The target is UPF0235 protein DEP26_05345, from the Parcubacteria group.

Target sequence: MILTLFVKPNARENAILEWVDKDTLKVSVKATPEKGKANKELIQFLSNEWNIPKSAIVITRGITAKIKQLTISNEYQKQLKQKHPS

Starting nanobody, numbered sequentially: QVQLVESGGGLVQAGGSLRLSCAASGSLSNVDIMGWYRQAPGKQRELVAAILSDGQTHYADSVKGRFTISRDNAKNTVYLQMNSLKPGDTAVYYCNLSLYSGSTYGSYWGQGTQVTVSS

In silico complex, binder last:
Amino acid sequence: MILTLFVKPNARENAILEWVDKDTLKVSVKATPEKGKANKELIQFLSNEWNIPKSAIVITRGITAKIKQLTISNEYQKQLKQKHPS
Amino acid sequence: QVQLVESGGGLVQAGGSLRLSCAASGSLSNVDIMGWYRQAPGKQRELVAAILSDGQTHYADSVKGRFTISRDNAKNTVYLQMNSLKPGDTAVYYCNLSLYSGSTYGSYWGQGTQVTVSS
């Protein structure tokens, strides 16, 4: 499962701000935009939010960018779709 | 709050070009993302292109190399130049803008503009 994320760093809170379409979401993180810190916090936040292991979440494009692609292990794909309000 | 008005849609033959515009008005502090989405009949809405306040851009793979997103910050307007159009690009195109008012997140949609590409 591949997701496109628009990440706003340096925010007041970690949040899923909006599912803009089935594969696109806007997310805020509190961490500064430093390459490794925001990514770690993003992965930890989504792992907790979706109740899936951190190893299931891989940033496959945009490691240093605000626009990222994440690959989610397919075994959790059905679980994520149930959490996405439509 | 914020209002978005799309224009520039229409009917065009395959291989042709169109330029979409989206003018934003209202309380436009801390605009974060402006983007274009499209929805074809019987399909779910999908991301086409987005541009961040820092100029970073993203394109769907299906339009990369053919479409160009740009913004005019002085006019609070985002554009989508669509070249080498294909029948599969036929959809209603929606502008989206997200911003923060203080700490409050806002997301706004335009009414949509129809793009029809004939073979």

All structures and outcomes here are computed predictions, not measurements, and real binding may differ.

Is predicted binding stronger, weaker or unchanged when the nanobody has valine in place of Ile33, glutamate in place of Gln56, and phenylalanine in place of both His58 and Tyr100?

Result: Stronger, so this variant becomes the incumbent, the design to build on. Glu56 adds a backbone hydrogen bond with target Ile67, Phe58 reaches target Gln69, and Phe100 reaches target Ala11 and Leu17. Together these may outweigh Val33 losing target Lys26.

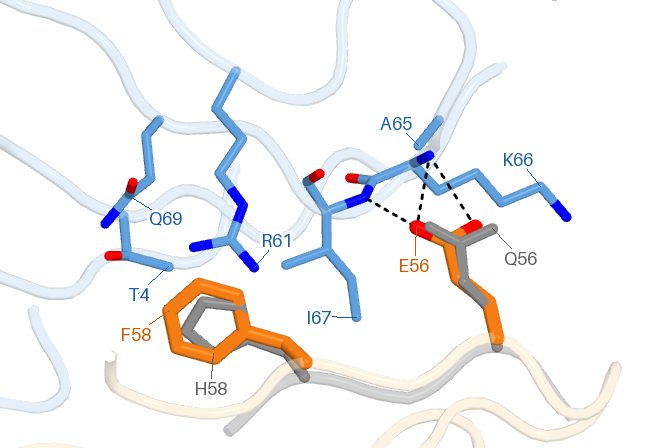
Glutamate and phenylalanine replace Gln56 and His58 near target Lys66, Ile67 and Gln69, with old side chains gray, new ones orange and target residues blue. Throughout, dashed lines are the polar contacts of just the one model drawn; the discussion ignores those that don't recur across predictions.

Is modelled binding gained or reduced with threonine in place of Val33 and asparagine in place of Leu99?

Result: Gained, and both mutations are kept. In CDR1, Thr33 recovers target Lys26 while holding target Phe6. Position 99 makes no lasting contact before or after, so its share is unclear.

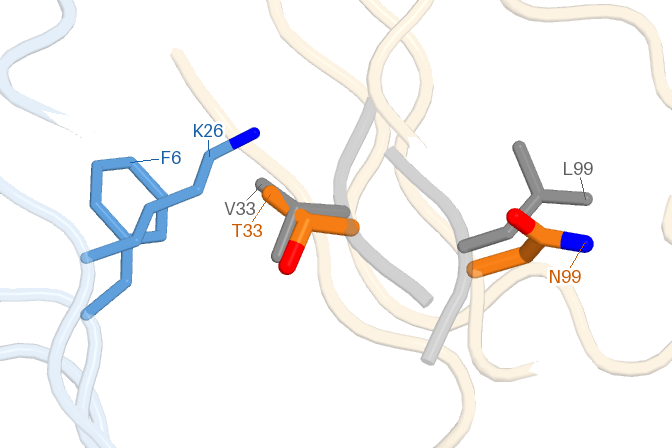
Threonine and asparagine replace Val33 and Leu99, shown with target Phe6 and Lys26.

Do valine in place of Ala50, tryptophan in place of both Asp54 and Phe58, and glutamate in place of Tyr59 compromise predicted binding?

Result: Yes, severely, and no reliable complex emerges. Bulkier CDR2 side chains may crowd target Phe6 and Ile67, and tryptophan cannot reproduce Asp54's salt bridge to target Lys66.

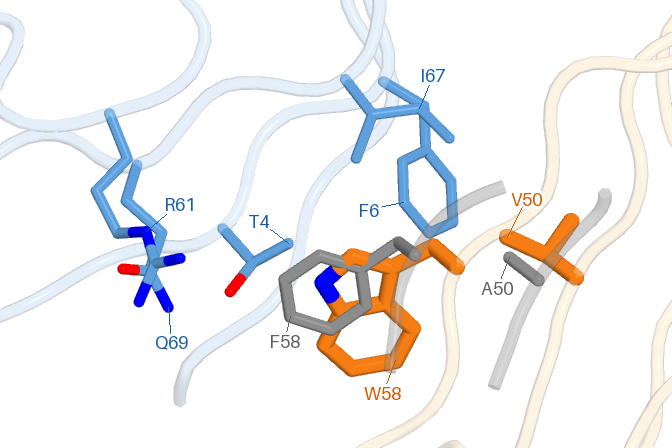
Tryptophan and valine replace Phe58 and Ala50 near target Phe6 and Ile67.

Do isoleucine in place of Thr33, leucine in place of Phe58, aspartate in place of Asn96 and phenylalanine in place of Tyr105 weaken predicted binding?

Result: Yes, they do. Leu58 loses target Thr4, and in CDR3, positions 96 and 105 give up their hydrogen bonds to target Lys26. New contacts elsewhere apparently fail to compensate.

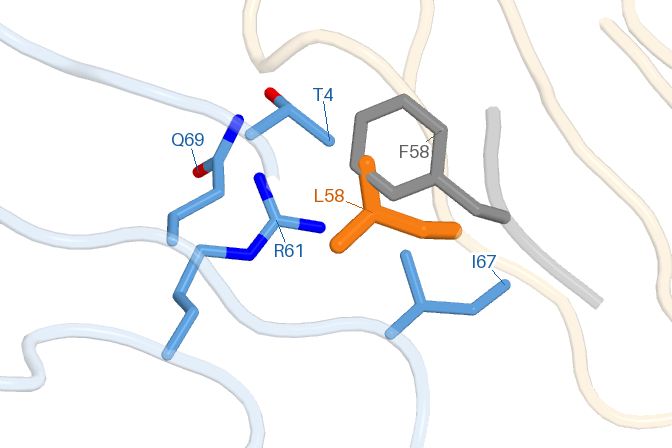
Leucine replaces Phe58 near target Thr4, Arg61 and Ile67.

Up, down or flat: where does expected binding go with arginine in place of Ser98 and leucine in place of Tyr105?

Result: Far down, with no trustworthy placement of the nanobody. Both original residues hydrogen-bond to target Lys26. Leucine's side chain cannot, and arginine may repel the lysine.

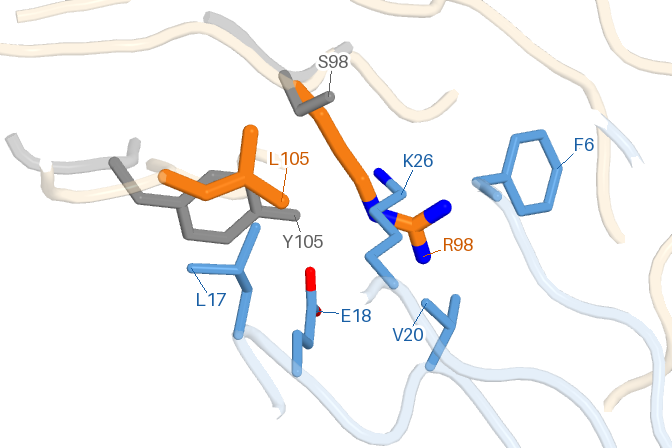
Leucine and arginine replace Tyr105 and Ser98, overlaid on the earlier pose near target Glu18 and Lys26.

Which bin fits proline in place of Ser103 with phenylalanine in place of Tyr105: stronger binder, weaker binder or no change?

Result: No real change is predicted, so the incumbent stays. Lacking a hydroxyl, Phe105 loses hydrogen bonds to target Glu18 and Lys26. The loss may be offset as binder Arg45 pairs with target Asp21, Asn99's backbone bonds to target Lys26, and Phe100 meets target Phe6.

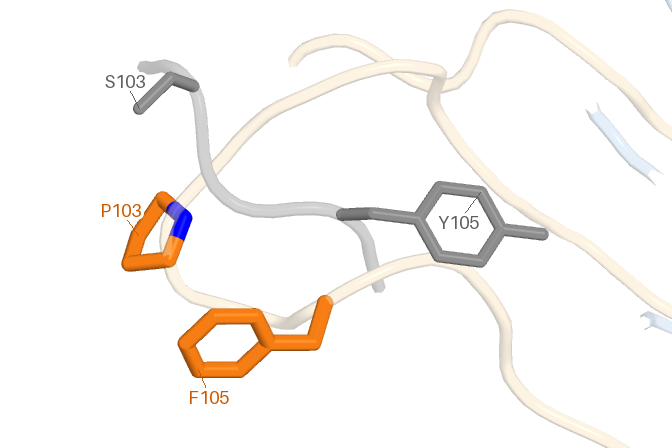
Phenylalanine and proline replace Tyr105 and Ser103, with the old binder overlaid on the new pose.

Is computed binding gained or reduced with proline in place of both Leu52 and Ser98?

Result: Greatly reduced, and the binding mode becomes uncertain. Leu52 had rested against target Phe6, Lys66 and Ile67, and Ser98 had bonded to target Lys26. Proline, rigid and without a backbone NH, may distort either site.

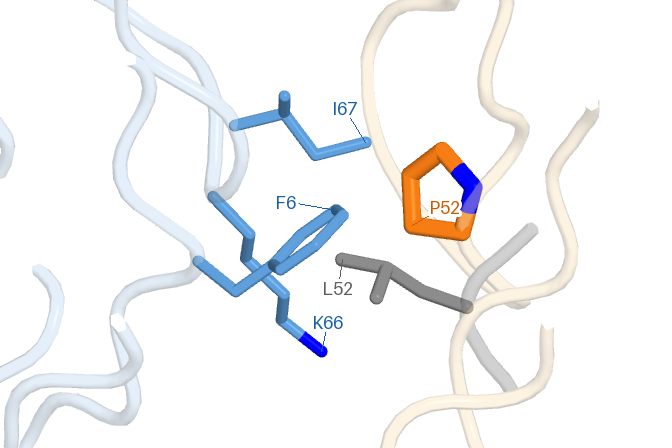
Proline replaces Leu52 near target Phe6, Lys66 and Ile67.

Do tryptophan in place of Thr57 and tyrosine in place of Ser103 compromise binding?

Result: No, the prediction roughly matches the incumbent, which stays. Position 57 still only grazes target Ile67, and Tyr103 settles against target Arg12 without evident benefit. Both positions seem peripheral.

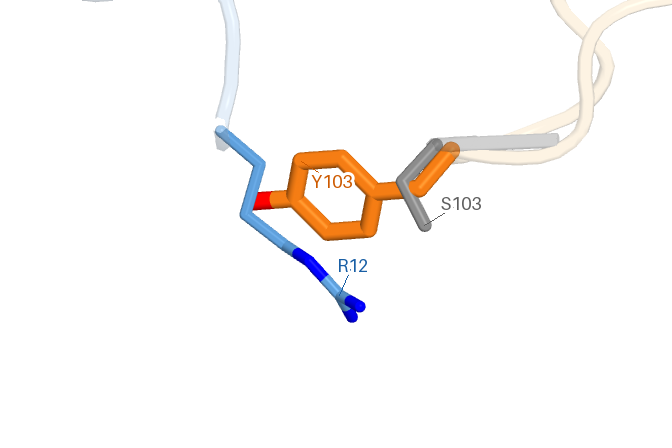
Tyrosine replaces Ser103 beside target Arg12.

Do glutamate in place of Leu52, leucine in place of Tyr59, valine in place of Phe100 and methionine in place of Tyr105 weaken modelled binding?

Result: Yes, greatly. Glu52 gains a salt bridge to target Lys8 but loses target Phe6 and Lys66. Val100 disengages, and Met105 retains only target Leu17. New charge pairs seem a poor trade for the lost packing and hydrogen bonds.

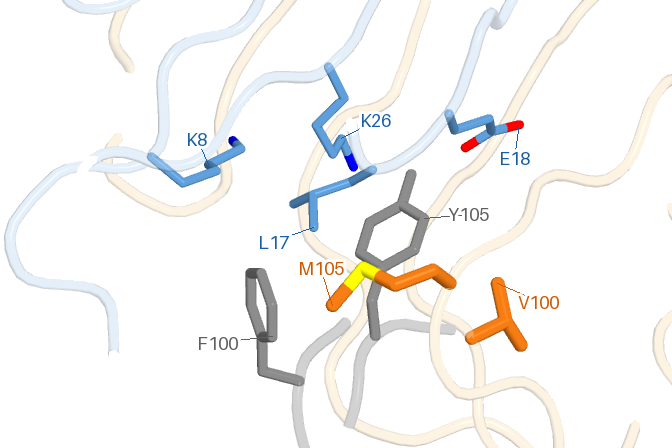
Methionine and valine replace Tyr105 and Phe100 near target Lys8, Leu17 and Lys26.

Is predicted binding up, down or flat with leucine in place of Phe58 and isoleucine in place of Ser103?

Result: Sharply down. Leu58 picks up target Phe6 but leaves target Thr4, Arg61 and Gln69. Position 103 still only brushes target Arg12, so losing the broad aromatic ring is the likelier cause.

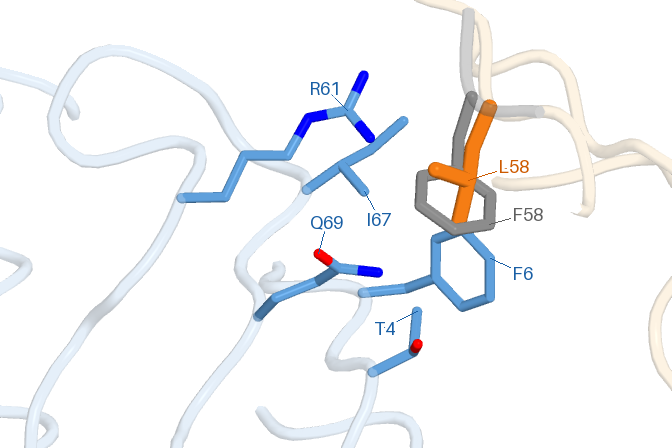
Leucine replaces Phe58 among target Thr4, Phe6, Arg61, Ile67 and Gln69.

Would you class glutamine in place of Glu56 with glutamate in place of Ser107 as stronger, weaker or no change?

Result: Much weaker in the prediction, with no dependable complex. Ser107 had hydrogen-bonded to target Glu18, which another glutamate would probably repel. Gln56 also removes a negative charge beside target Lys66.

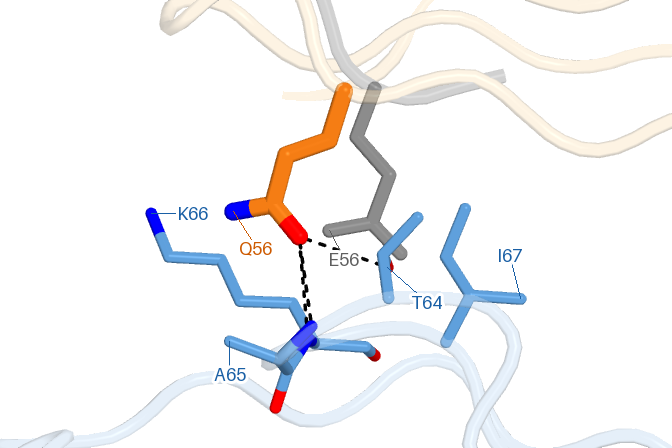
Glutamine replaces Glu56 near target Ala65, Lys66 and Ile67.

Is expected binding gained or reduced with isoleucine in place of Thr33 and asparagine in place of Tyr105?

Result: Gained, making this the incumbent. Ile33 offers more hydrophobic surface to target Phe6 and Lys26, while Asn105 lets go of the target. Binder Arg45 forms a salt bridge with target Asp21, Asn99's backbone bonds to target Lys26, and Phe100 reaches target Phe6. Both Phe105 variants gain these contacts without improving, so they cannot be the whole explanation.

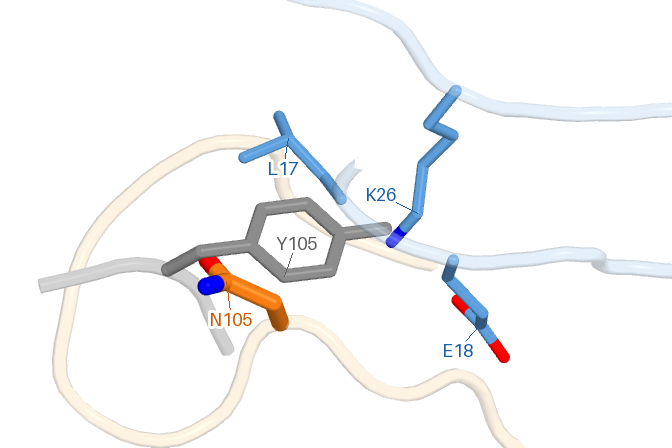
Asparagine replaces Tyr105, shown with target Leu17, Glu18 and Lys26.

Do valine in place of Ile33, glutamine in place of Ala50, isoleucine in place of Glu56 and proline in place of Phe100 compromise predicted binding?

Result: Yes, badly, leaving no credible docked structure. Gln50 may crowd target Phe6, Ile56 offers no charge to target Lys66, and proline is unlikely to cover the surface that Phe100 does.

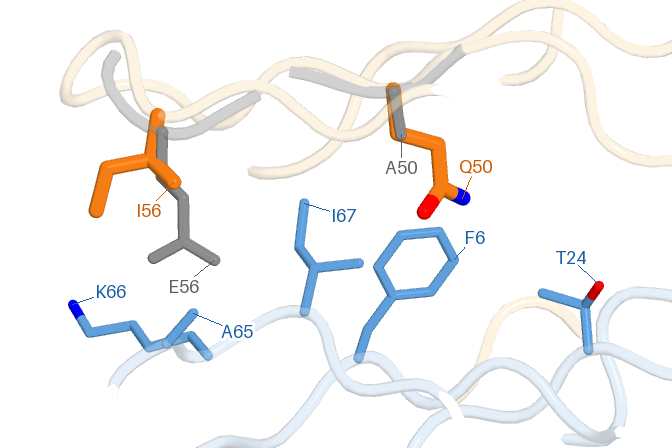
Isoleucine and glutamine replace Glu56 and Ala50, overlaid on the earlier pose near target Phe6 and Lys66.

Do leucine in place of Asn99, alanine in place of Phe100, tyrosine in place of Asn105 and arginine in place of Gly106 weaken computed binding?

Result: Yes. Ala100 forfeits the ring's packing against target Phe6, Val7, Lys8, Leu17 and Lys26, and Leu99 loses the backbone bond to target Lys26. Tyr105 takes over part of that patch, apparently too little.

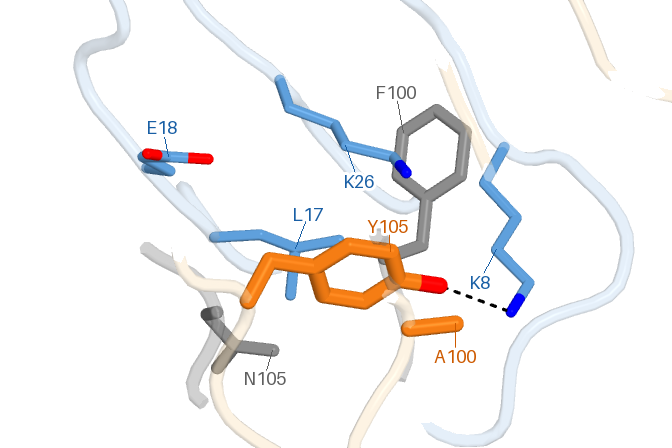
Alanine and tyrosine replace Phe100 and Asn105 near target Lys8, Leu17 and Lys26, with the old binder overlaid on the new pose.

Up, down or flat: how does modelled binding respond to threonine in place of Ile33, glutamine in place of Glu56, aspartate in place of Phe100 and arginine in place of Gly106?

Result: Down. Thr33 loses target Lys26, and Gln56 loses target Ala65 and Ile67. Asp100 swaps broad packing for a salt bridge to target Lys8, which may not repay the cost of shedding water.

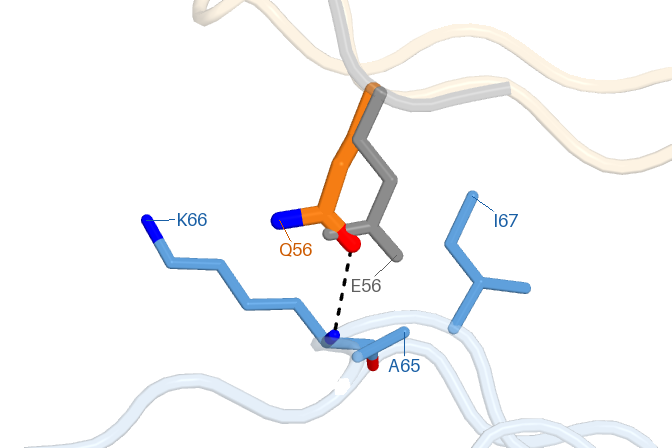
Glutamine replaces Glu56 beside target Ala65, Lys66 and Ile67.

Is a variant with arginine in place of Glu56 and tyrosine in place of Phe58 predicted to be stronger, weaker or unchanged?

Result: Far weaker. Arg56 loses the hydrogen bonds to the backbone of target Lys66 and Ile67, perhaps repelled by the lysine. Tyr58, with its added hydroxyl, keeps target Ile67 but loses target Thr4 and Arg61.

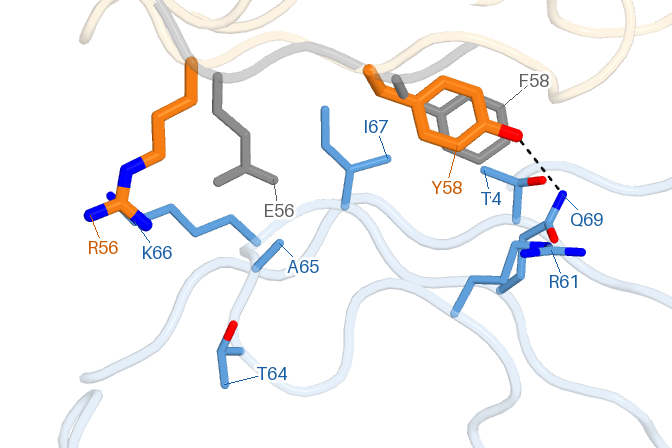
Tyrosine and arginine replace Phe58 and Glu56 near target Thr4, Arg61, Lys66 and Ile67.

Is predicted binding gained or reduced with asparagine in place of both Leu52 and Ser107, glycine in place of Glu56 and leucine in place of Tyr59?

Result: Heavily reduced. Asn52 and Gly56 nearly release target Lys66 and Ile67, plausibly loosening CDR2's grip. Leu59 keeps its backbone bond to target Arg61, while Asn107 switches from target Glu18 to target Val20.

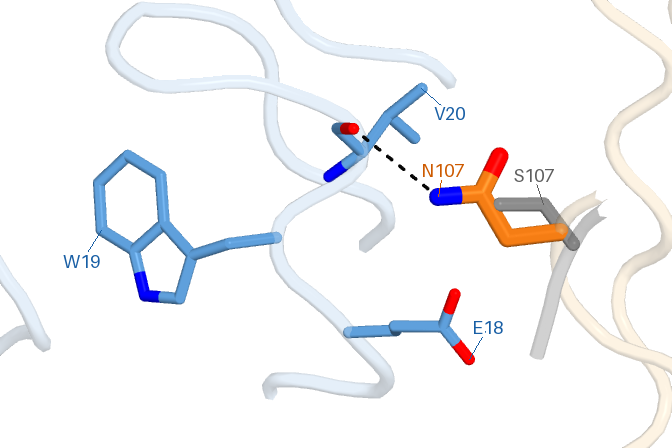
Asparagine replaces Ser107 near target Glu18, Trp19 and Val20.

The best design overall is the variant that introduces Asn105, predicted to bind far better than the start. It carries Glu56, Phe58, Asn99, Phe100 and Asn105, with the original Ile33 restored.

Final sequence: QVQLVESGGGLVQAGGSLRLSCAASGSLSNVDIMGWYRQAPGKQRELVAAILSDGETFYADSVKGRFTISRDNAKNTVYLQMNSLKPGDTAVYYCNLSNFSGSTNGSYWGQGTQVTVSS

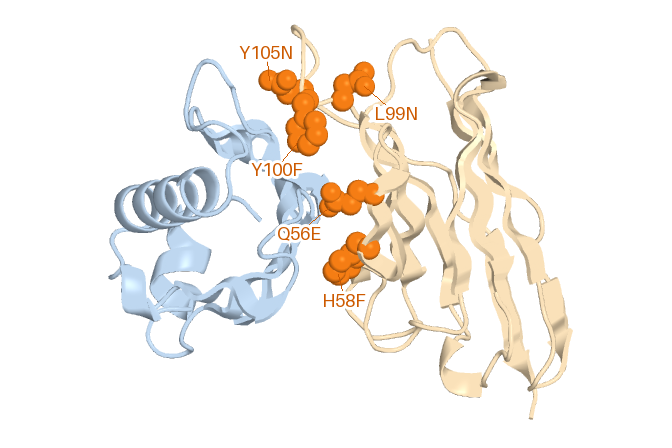
The final complex, with the target pale blue, the binder pale orange and side chains that differ from the start as orange spheres.

The predictions favor a binder that packs closely against two parts of this target. Around target Lys66 and Ile67, they favor hydrophobic Leu52, acidic Asp54 and Glu56, and aromatic Phe58. Around target Phe6 and Lys26, they favor hydrophobic Ile33, small Ala50, the ring of Phe100 and a backbone bond from Asn99. Neutral Ser107 suits target Glu18, and binder position 105 need not touch the target.

Because the mutations come in groups, these preferences are inferences. They argue against proline at contact positions, extra bulk at 50, trading away the phenylalanines at 58 and 100, and pairing like charges, as with arginine at 56 or 98 or glutamate at 107.